# Designing a minibinder against a Cloacibacillus eL8-family protein

A polar protein surface poses a chemical problem: its charges, amides and exposed backbone already interact well with water, and a binder must compensate for the water it displaces. The site considered here, on the ribosomal protein eL8/eL30/eS12/Gadd45 domain-containing protein from Cloacibacillus, presents three arginines, an aspartate, several amide side chains and loops rich in small residues.

Target sequence: MRACGGEILGTLGMARRAGALLVGQDKVLAALKSGGRYVVFVTCDCAANVTRRLEAAAGRGRADIILIKGTDRAGLGAALGLTAAQTAALPAESGFVKKIHTICDRSDANE

Starting minibinder, 74 residues: SRDEIVRRFAKFGIDNATDRGEAGARLLEKLRELERQGASLEGLRRVARELSPEEREILRDVLENFREEEEAAQ

Structure prediction before any mutation:
């Protein structure tokens, strides 16, 4: 499981406003089961059983899961304009995913 | 005990109602209130009777997941 810092939260917020972001375990799990390729994001305090369900579903569909370092449910929620959120997903081919990888790669290089 | 099981369920449900939409948020608040009031089986049954259809569906899913987790822990 790759970990990226909270600097990706702005991009997730933009993705939600654009209608591209799947938010919450129900939508994310349904999407993974449908067979599309996704990048899944989880908060540091995502419920353990939810993470296990996401990992199991991602293993079948070859989705990647990214931990958002230093970010809890309230933090992800705030970035999305919600009270709380613990997981979200984007289609793997999304331009938002490309931007997120660029942000993560840049941060990794600076460390 | 039944009340101990209900207490564990309430905590599990609070964790698992997060990010399940507005119905999930309403259910989460009802489960928090149940926990604050002592998490009795009678209290849980009262909450269940007051749920909207959407909230009830979420609770049913949470209950099934809880049962699976409890069985796996045995």
């Amino acid at each position: 499981m790759r970990a990226c810092g909270g600097e990706i939260l702005g991009t997730l917020g933009m993705a939600r406003r654009a209608g591209a972001l799947l938010v919450g375990q129900d939508k994310v799990l349904a999407a993974l089961k449908s067979g599309g390729r996704y990048v899944v994001f989880v908060t540091c305090d995502c419920a353990a059983n939810v993470t296990r369900r996401l990992e199991a579903a991602a293993g079948r569909g070859r989705a990647d899961i990214i931990l958002i370092k230093g970010t809890d449910r309230a933090g992800l929620g705030a970035a999305l304009g919600l009270t709380a959120a613990q997981t979200a997903a984007l289609p793997a081919e999304s331009g938002f995913v490309k931007k997120i990888h660029t942000i993560c790669d840049r941060s990794d290089a600076n460390e | 005990s039944r009340d101990e099981i209900v207490r564990r369920f309430a905590k599990f449900g609070i964790d698992n109602a997060t990010d399940r939409g507005e119905a999930g948020a309403r259910l989460l608040e009802k489960l928090r209130e149940l926990e604050r009031q002592g998490a009795s089986l009678e209290g849980l049954r009262r909450v269940a009777r007051e749920l909207s259809p959407e909230e009830r569906e979420i609770l049913r899913d949470v209950l099934e997941n809880f049962r699976e987790e409890e069985e796996a822990a045995q």

All structures and binding effects described here are inferred by computation rather than observed.

In the starting model, binder Asp15 and Thr18 meet target Arg73, binder Asp19 hydrogen-bonds to the target backbone, and binder Arg20 pairs with target Asp26. Binder Phe12, Asn16 and Glu69 gather around target Asn49. Each step makes substitutions in the best design so far, called the reference, and is judged against it.

## Step 1: T18D

Checked in silico, T18D looks like a wash. In the binder loop after helix 1, Thr18 hydrogen-bonds to and rests against target Arg73, whereas Asp18 forms a salt bridge with it. One polar interaction apparently replaces another of similar worth, and the starting design remains the reference.

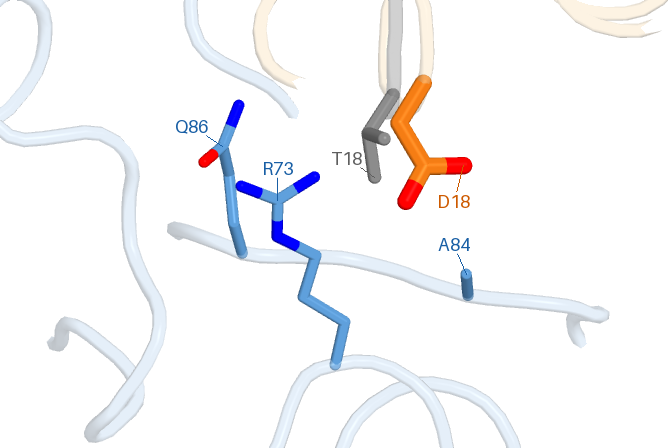
T18D beside target Arg73, Ala84 and Gln86, with the old side chain gray, the new one orange and target residues blue. These views use one predicted model apiece and draw its polar contacts as dashes; the description keeps to bonds found in a majority of the models.

## Step 2: F12L, T18D, A25M and V62I

The variant with F12L, T18D, A25M and V62I probably binds the target better. Binder Leu12, in helix 1, lies against target Asn49 as phenylalanine did. Asp18 again pairs with target Arg73, but now also contacts Ala84 and hydrogen-bonds to Gln86. Binder Met25, in helix 2, grazes target Thr83, while position 62, in helix 4, has no lasting target contact before or after.

Hydrogen bonds also appear from the backbone of binder Asp15 to target Arg73 and Gln86, and from binder Asp19 to the backbone of target Gln25. The loop may be better seated, but no single substitution can take the credit. All four are carried forward.

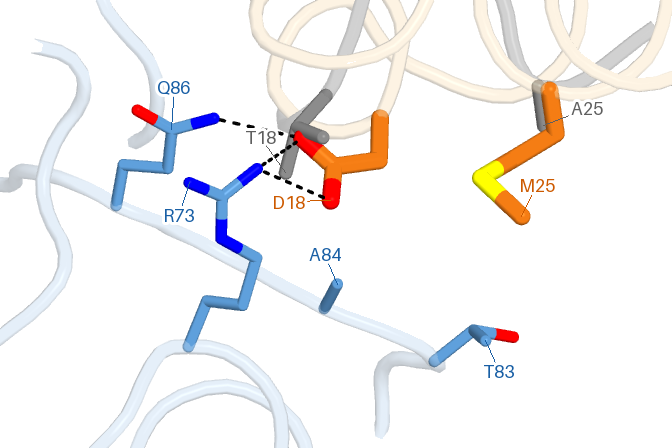
T18D and A25M with target Arg73, Thr83, Ala84 and Gln86.

## Step 3: D15Y

D15Y likely makes the binder far looser than the reference. Asp15, at the end of binder helix 1, forms a salt bridge with target Arg73, and the tyrosine variant cannot be placed reliably on the target. A bulky neutral ring presumably gives up the charge pair and may crowd its neighbors. Asp15 stays.

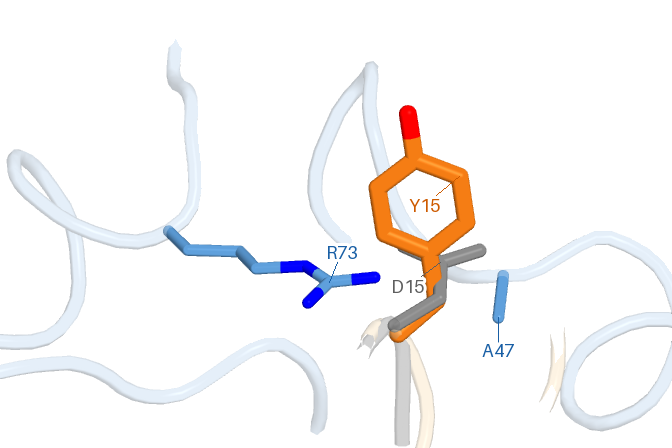
D15Y beside target Ala47 and Arg73.

## Step 4: D19Q

When D19Q is put into the binder, predicted affinity falls sharply. Loop residue Asp19 nestles against target Gly24 and Gln86 and hydrogen-bonds to the backbone of Gln25 and Gln86. With glutamine, no dependable complex emerges. A short carboxylate suits backbone NH groups, and a longer, neutral amide probably fits them poorly. The reference stands.

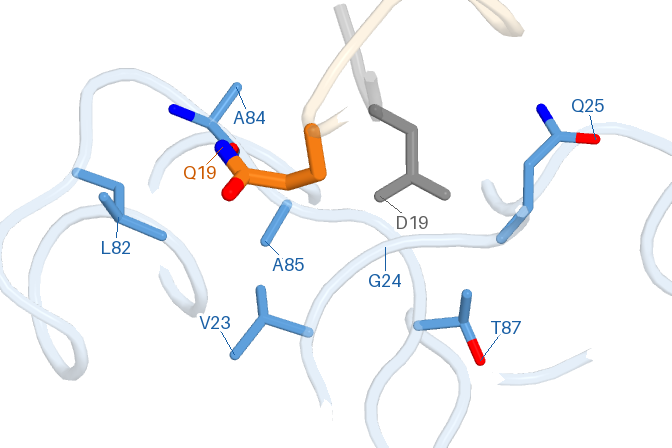
D19Q among target residues including Gly24, Gln25, Ala85 and Thr87.

## Step 5: A10V

The sequence containing A10V is predicted to bind more tightly. Neither alanine nor valine at this helix 1 position keeps a contact with the target, so direct contacts do not explain the gain. Elsewhere, binder Asn65 acquires a hydrogen bond to target Asn49, perhaps through a small shift in helix packing. Val10 joins the reference.

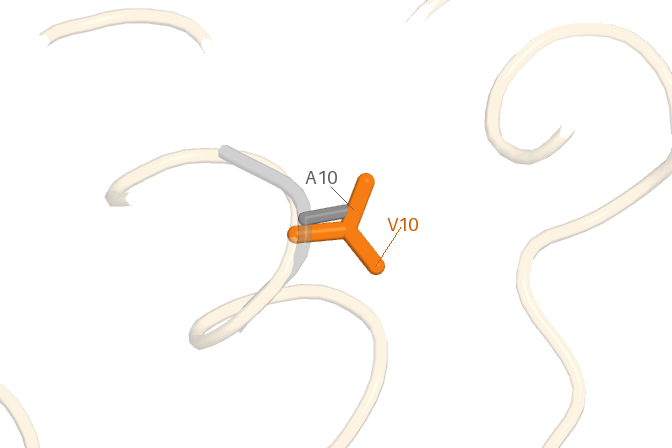
A10V, with no target residue near enough to be drawn.

## Step 6: D15Y, N16M, D19F and R20H

As for D15Y, N16M, D19F and R20H together, the binder is expected to end up binding far worse. The set removes the salt bridges from binder Asp15 and Arg20 to target Arg73 and Asp26, the binder amide that bonds to target Asn49, and the carboxylate that grips the target backbone. The modelled placement becomes uncertain, plausibly because largely nonpolar groups cannot satisfy these partners. None is kept.

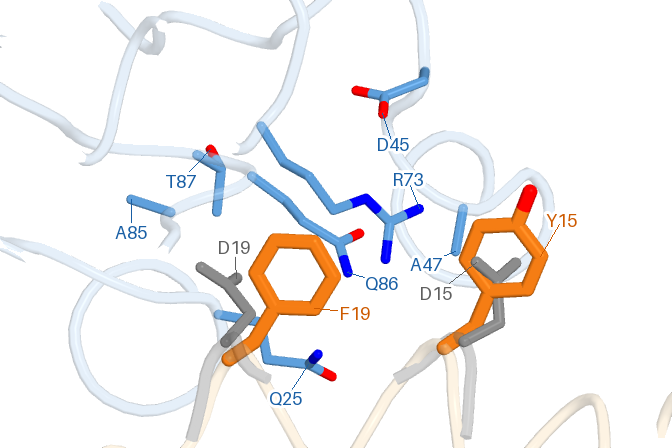
D19F and D15Y laid onto the reference pose, near target Gln25, Ala47, Arg73 and Gln86.

## Step 7: D18S

Checked in silico, D18S looks like a major downgrade. Binder Asp18 links target Arg73, Ala84 and Gln86, while the serine variant finds no convincing fit. Serine may be too small to keep these contacts. Lost charge is unlikely to be the whole explanation, since neutral threonine matches aspartate in the starting design. Asp18 stays.

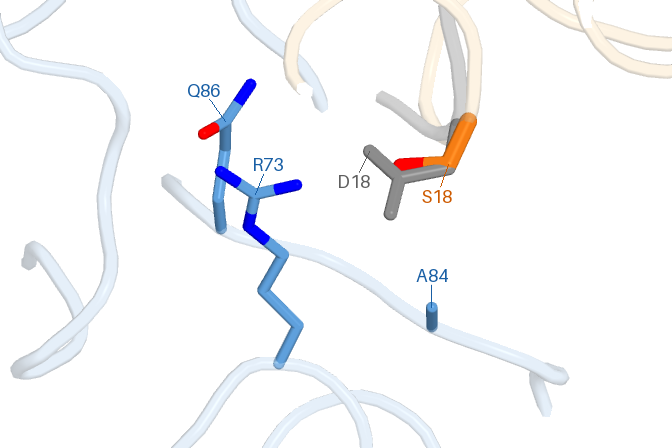
D18S with target Arg73, Ala84 and Gln86.

## Step 8: D15A, N16E, G24S and D61E

The variant with D15A, N16E, G24S and D61E probably binds much worse. In the reference, binder Asp15 pairs with target Arg73, Asn16 bonds to target Gln25 and Asn49, and Asp61 in helix 4 pairs with target Arg53. Binder Gly24, in helix 2, has no stable target contact. The variant has no well-defined binding mode and is dropped. Losing the Asp15 carboxylate is a plausible cause, though the four effects cannot be separated.

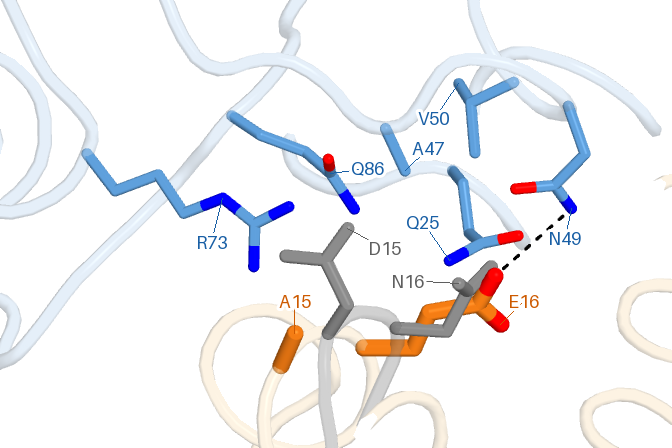
N16E and D15A near target Gln25, Ala47, Asn49 and Arg73.

## Step 9: R20Q

R20Q likely yields a far looser binder than the reference. Loop residue Arg20 lies along target Gln25, hydrogen-bonds to it and forms a salt bridge with Asp26, although it also sits near the positive target Arg53. Glutamine would relieve that repulsion, yet the variant does not dock convincingly, suggesting that arginine's favorable contacts matter more. Arg20 is retained.

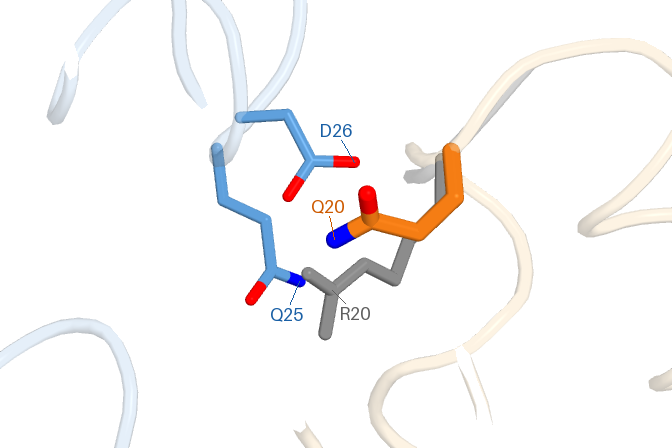
R20Q laid onto the reference pose, beside target Gln25 and Asp26.

## Step 10: D15K

When D15K is put into the binder, computed affinity drops steeply. Binder Asp15 touches target Ala47 and pairs with Arg73, so lysine would bring a positive charge up to another. No reliable complex results, consistent with attraction turning into repulsion, and the reference is unchanged.

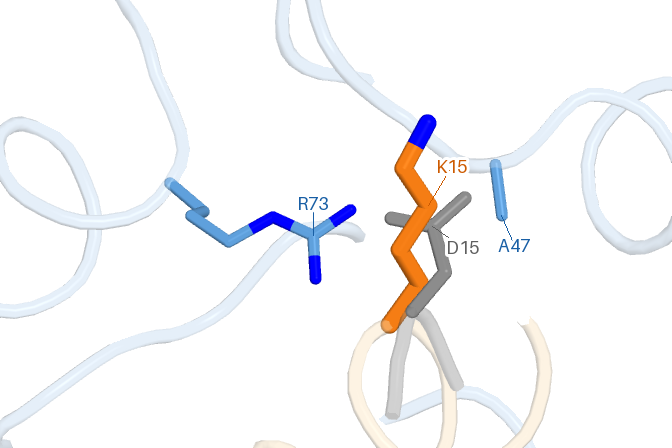
D15K with target Ala47 and Arg73.

## Step 11: D15E, D18N, N65D and E69I

The sequence containing D15E, D18N, N65D and E69I is predicted to bind far more loosely. Of the two binder aspartates at target Arg73, one is lengthened and the other neutralized. In helix 4, Asn65, which contacts target Asn49 and Arg53, becomes charged, and Glu69 loses the carboxylate that pairs with target Arg52. Three of these substitutions look conservative, but the combination leaves the binder's position unresolved, with no single cause identifiable. It is discarded.

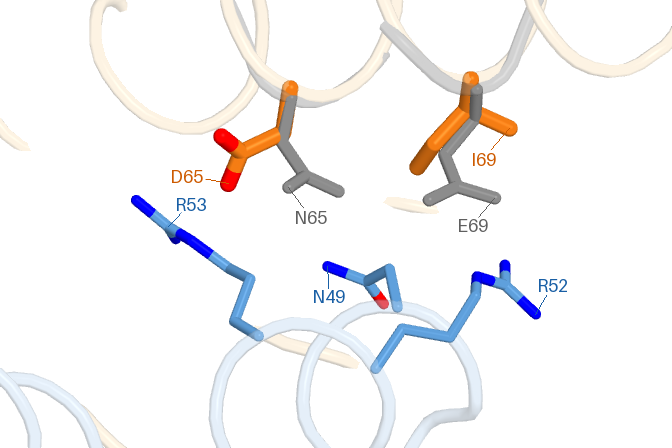
N65D and E69I laid onto the reference pose, with target Asn49, Arg52 and Arg53.

## Step 12: D15N

As for D15N, the binder ends up binding much worse in the model. Asparagine nearly preserves aspartate's shape and could in principle keep its backbone hydrogen bonds, yet no trustworthy arrangement is found. This points to the negative charge facing target Arg73 as the important feature. Asp15 remains.

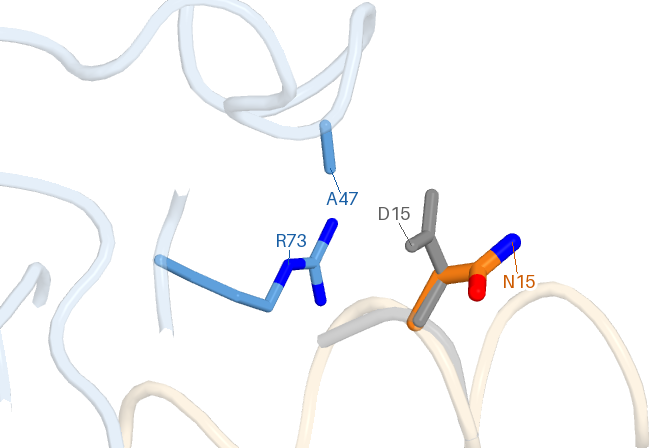
D15N laid onto the reference pose, beside target Ala47 and Arg73.

## Step 13: D19N, M25F, D61Q and E69Y

Checked in silico, the combination of D19N, M25F, D61Q and E69Y looks like a severe downgrade. It removes three binder carboxylates, one facing the target backbone and two paired with target Arg53 and Arg52, and puts a ring where binder Met25 brushes target Thr83. Lost charge complementarity may explain why the variant has no clear placement, although no substitution is tested alone. The reference stands.

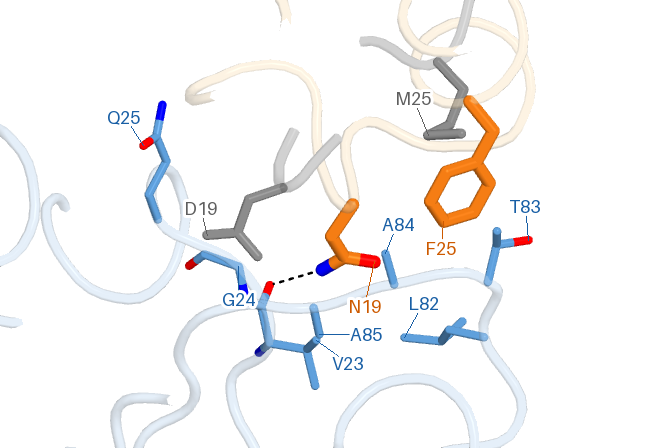
D19N and M25F near target Gly24, Gln25, Thr83 and Ala84.

## Step 14: L12I, D18E, D19G and R20A

The variant with L12I, D18E, D19G and R20A probably binds far worse. Binder Leu12 only skims target Asn49, whereas the three loop residues hold target Arg73, the backbone of Gln25 and Gln86, and Asp26. Glycine and alanine strip away two of those side chains, and glycine may also loosen the loop. The set gives no credible complex and is not carried forward.

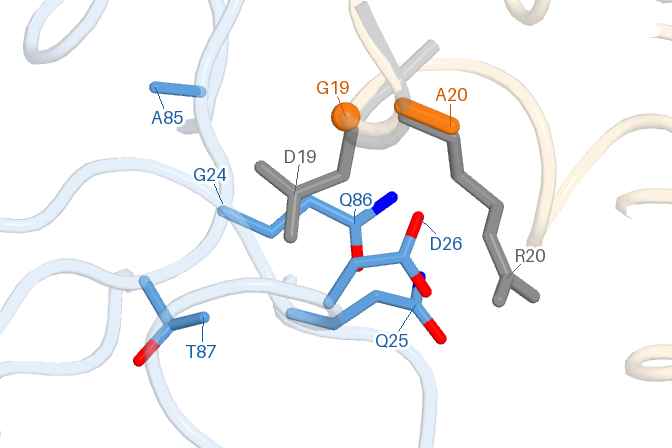
D19G and R20A laid onto the reference pose, near target Gly24, Gln25, Asp26 and Gln86.

## Step 15: R20F

R20F likely leaves the binder much looser than the reference. Phenylalanine offers bulk but cannot reproduce arginine's hydrogen bond to target Gln25 or its salt bridge with Asp26, and docking becomes uncertain. Together with R20Q, this suggests that neither size nor neutral polarity replaces a long, positive side chain. Arg20 stays.

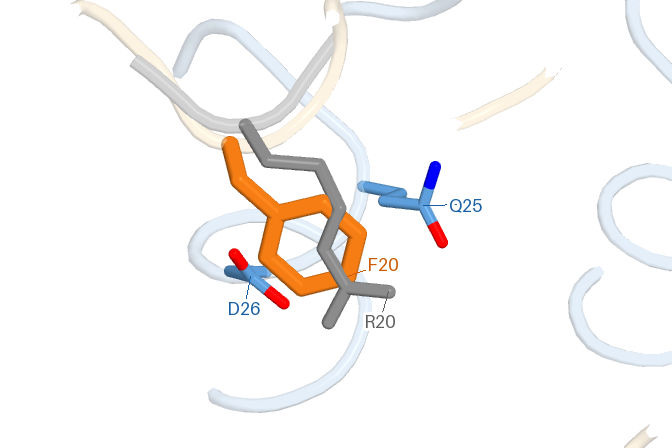
R20F laid onto the reference pose, with target Gln25 and Asp26.

## Step 16: D18E

When D18E alone is put into the binder, expected affinity falls greatly. Glutamate keeps the charge, yet the variant lacks a reliable fit. Its extra methylene probably displaces the carboxylate from the spot where aspartate reaches both target Arg73 and Gln86. Geometry appears to matter here, and Asp18 is kept.

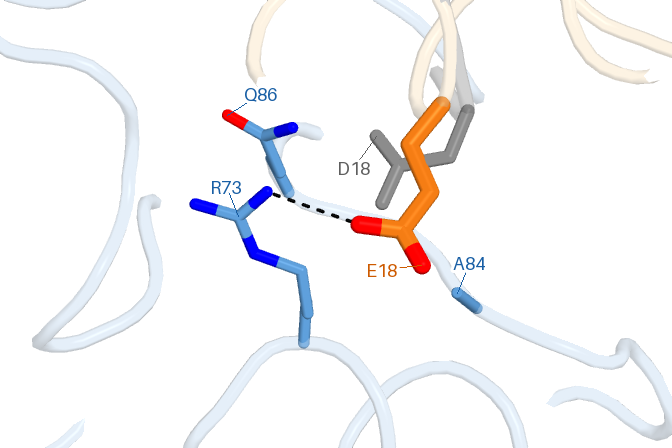
D18E beside target Arg73, Ala84 and Gln86.

## Step 17: D61H

The sequence containing D61H is computed to bind much more loosely. Binder Asp61 pairs with target Arg53 while lying near the like-charged target Asp26. Histidine, larger and mostly neutral, gives no settled complex, so the salt bridge seems to outweigh the repulsion. The reference keeps Asp61.

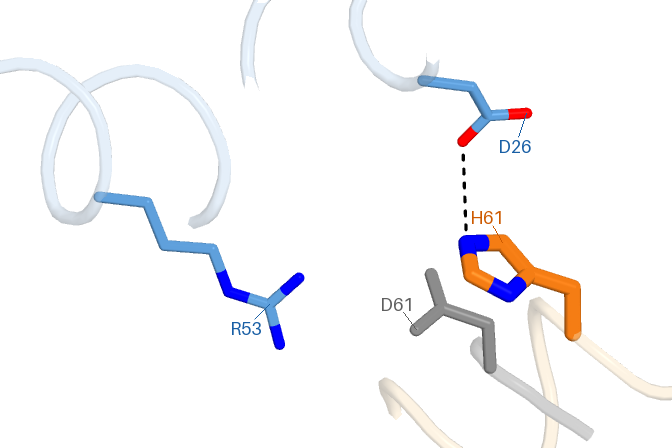
D61H with target Asp26 and Arg53.

## Step 18: N65S

As for N65S, the binder is predicted to end up binding better. In helix 4, Asn65 hydrogen-bonds to target Asn49 and leans on Arg53, while serine keeps only the hydrogen bond. The backbone bond from binder Asn16 to target Gln25 also disappears. These losses do not explain the gain, though a smaller side chain may reach target Asn49 with less strain. Ser65 is adopted.

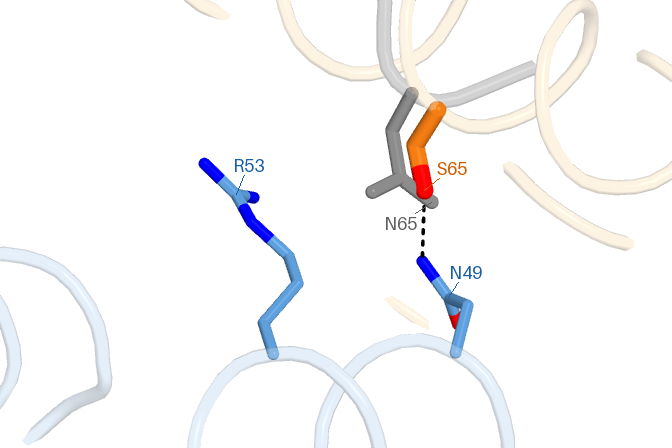
N65S beside target Asn49 and Arg53.

## The resulting design

The best design carries A10V, F12L, T18D, A25M, V62I and N65S. Its interface is modelled with confidence, and it is predicted to bind far better than the starting design.

Final sequence: SRDEIVRRFVKLGIDNADDRGEAGMRLLEKLRELERQGASLEGLRRVARELSPEEREILRDILESFREEEEAAQ

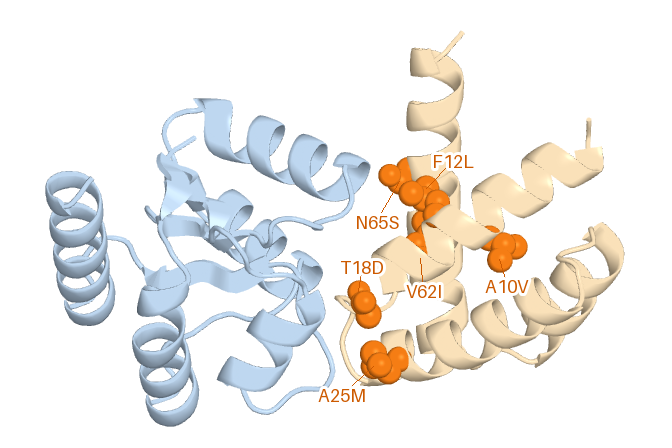
The whole final complex, with the target pale blue, the binder pale orange and side chains that differ from the start as orange spheres.

## What this target wants from a binder

The predictions favor precisely placed charges at the end of binder helix 1 and in the following loop: Asp15 and Asp18 at target Arg73, Asp19 against the target backbone at Gln25, Gln86 and Thr87, and Arg20 opposite target Asp26. On helix 4, they favor Asp61 for target Arg53 and a small hydrogen-bonding serine at 65 for target Asn49. Binder Glu69 pairs with target Arg52, though its contribution is never isolated.

Around this polar center, the favored binder residues are hydrophobic: Val10 on its own evidence, and Leu12, Met25 and Ile62 only as part of a group. The predictions argue against neutralizing or reversing the central charges, replacing them with aromatic rings, or lengthening Asp18 even with its charge preserved.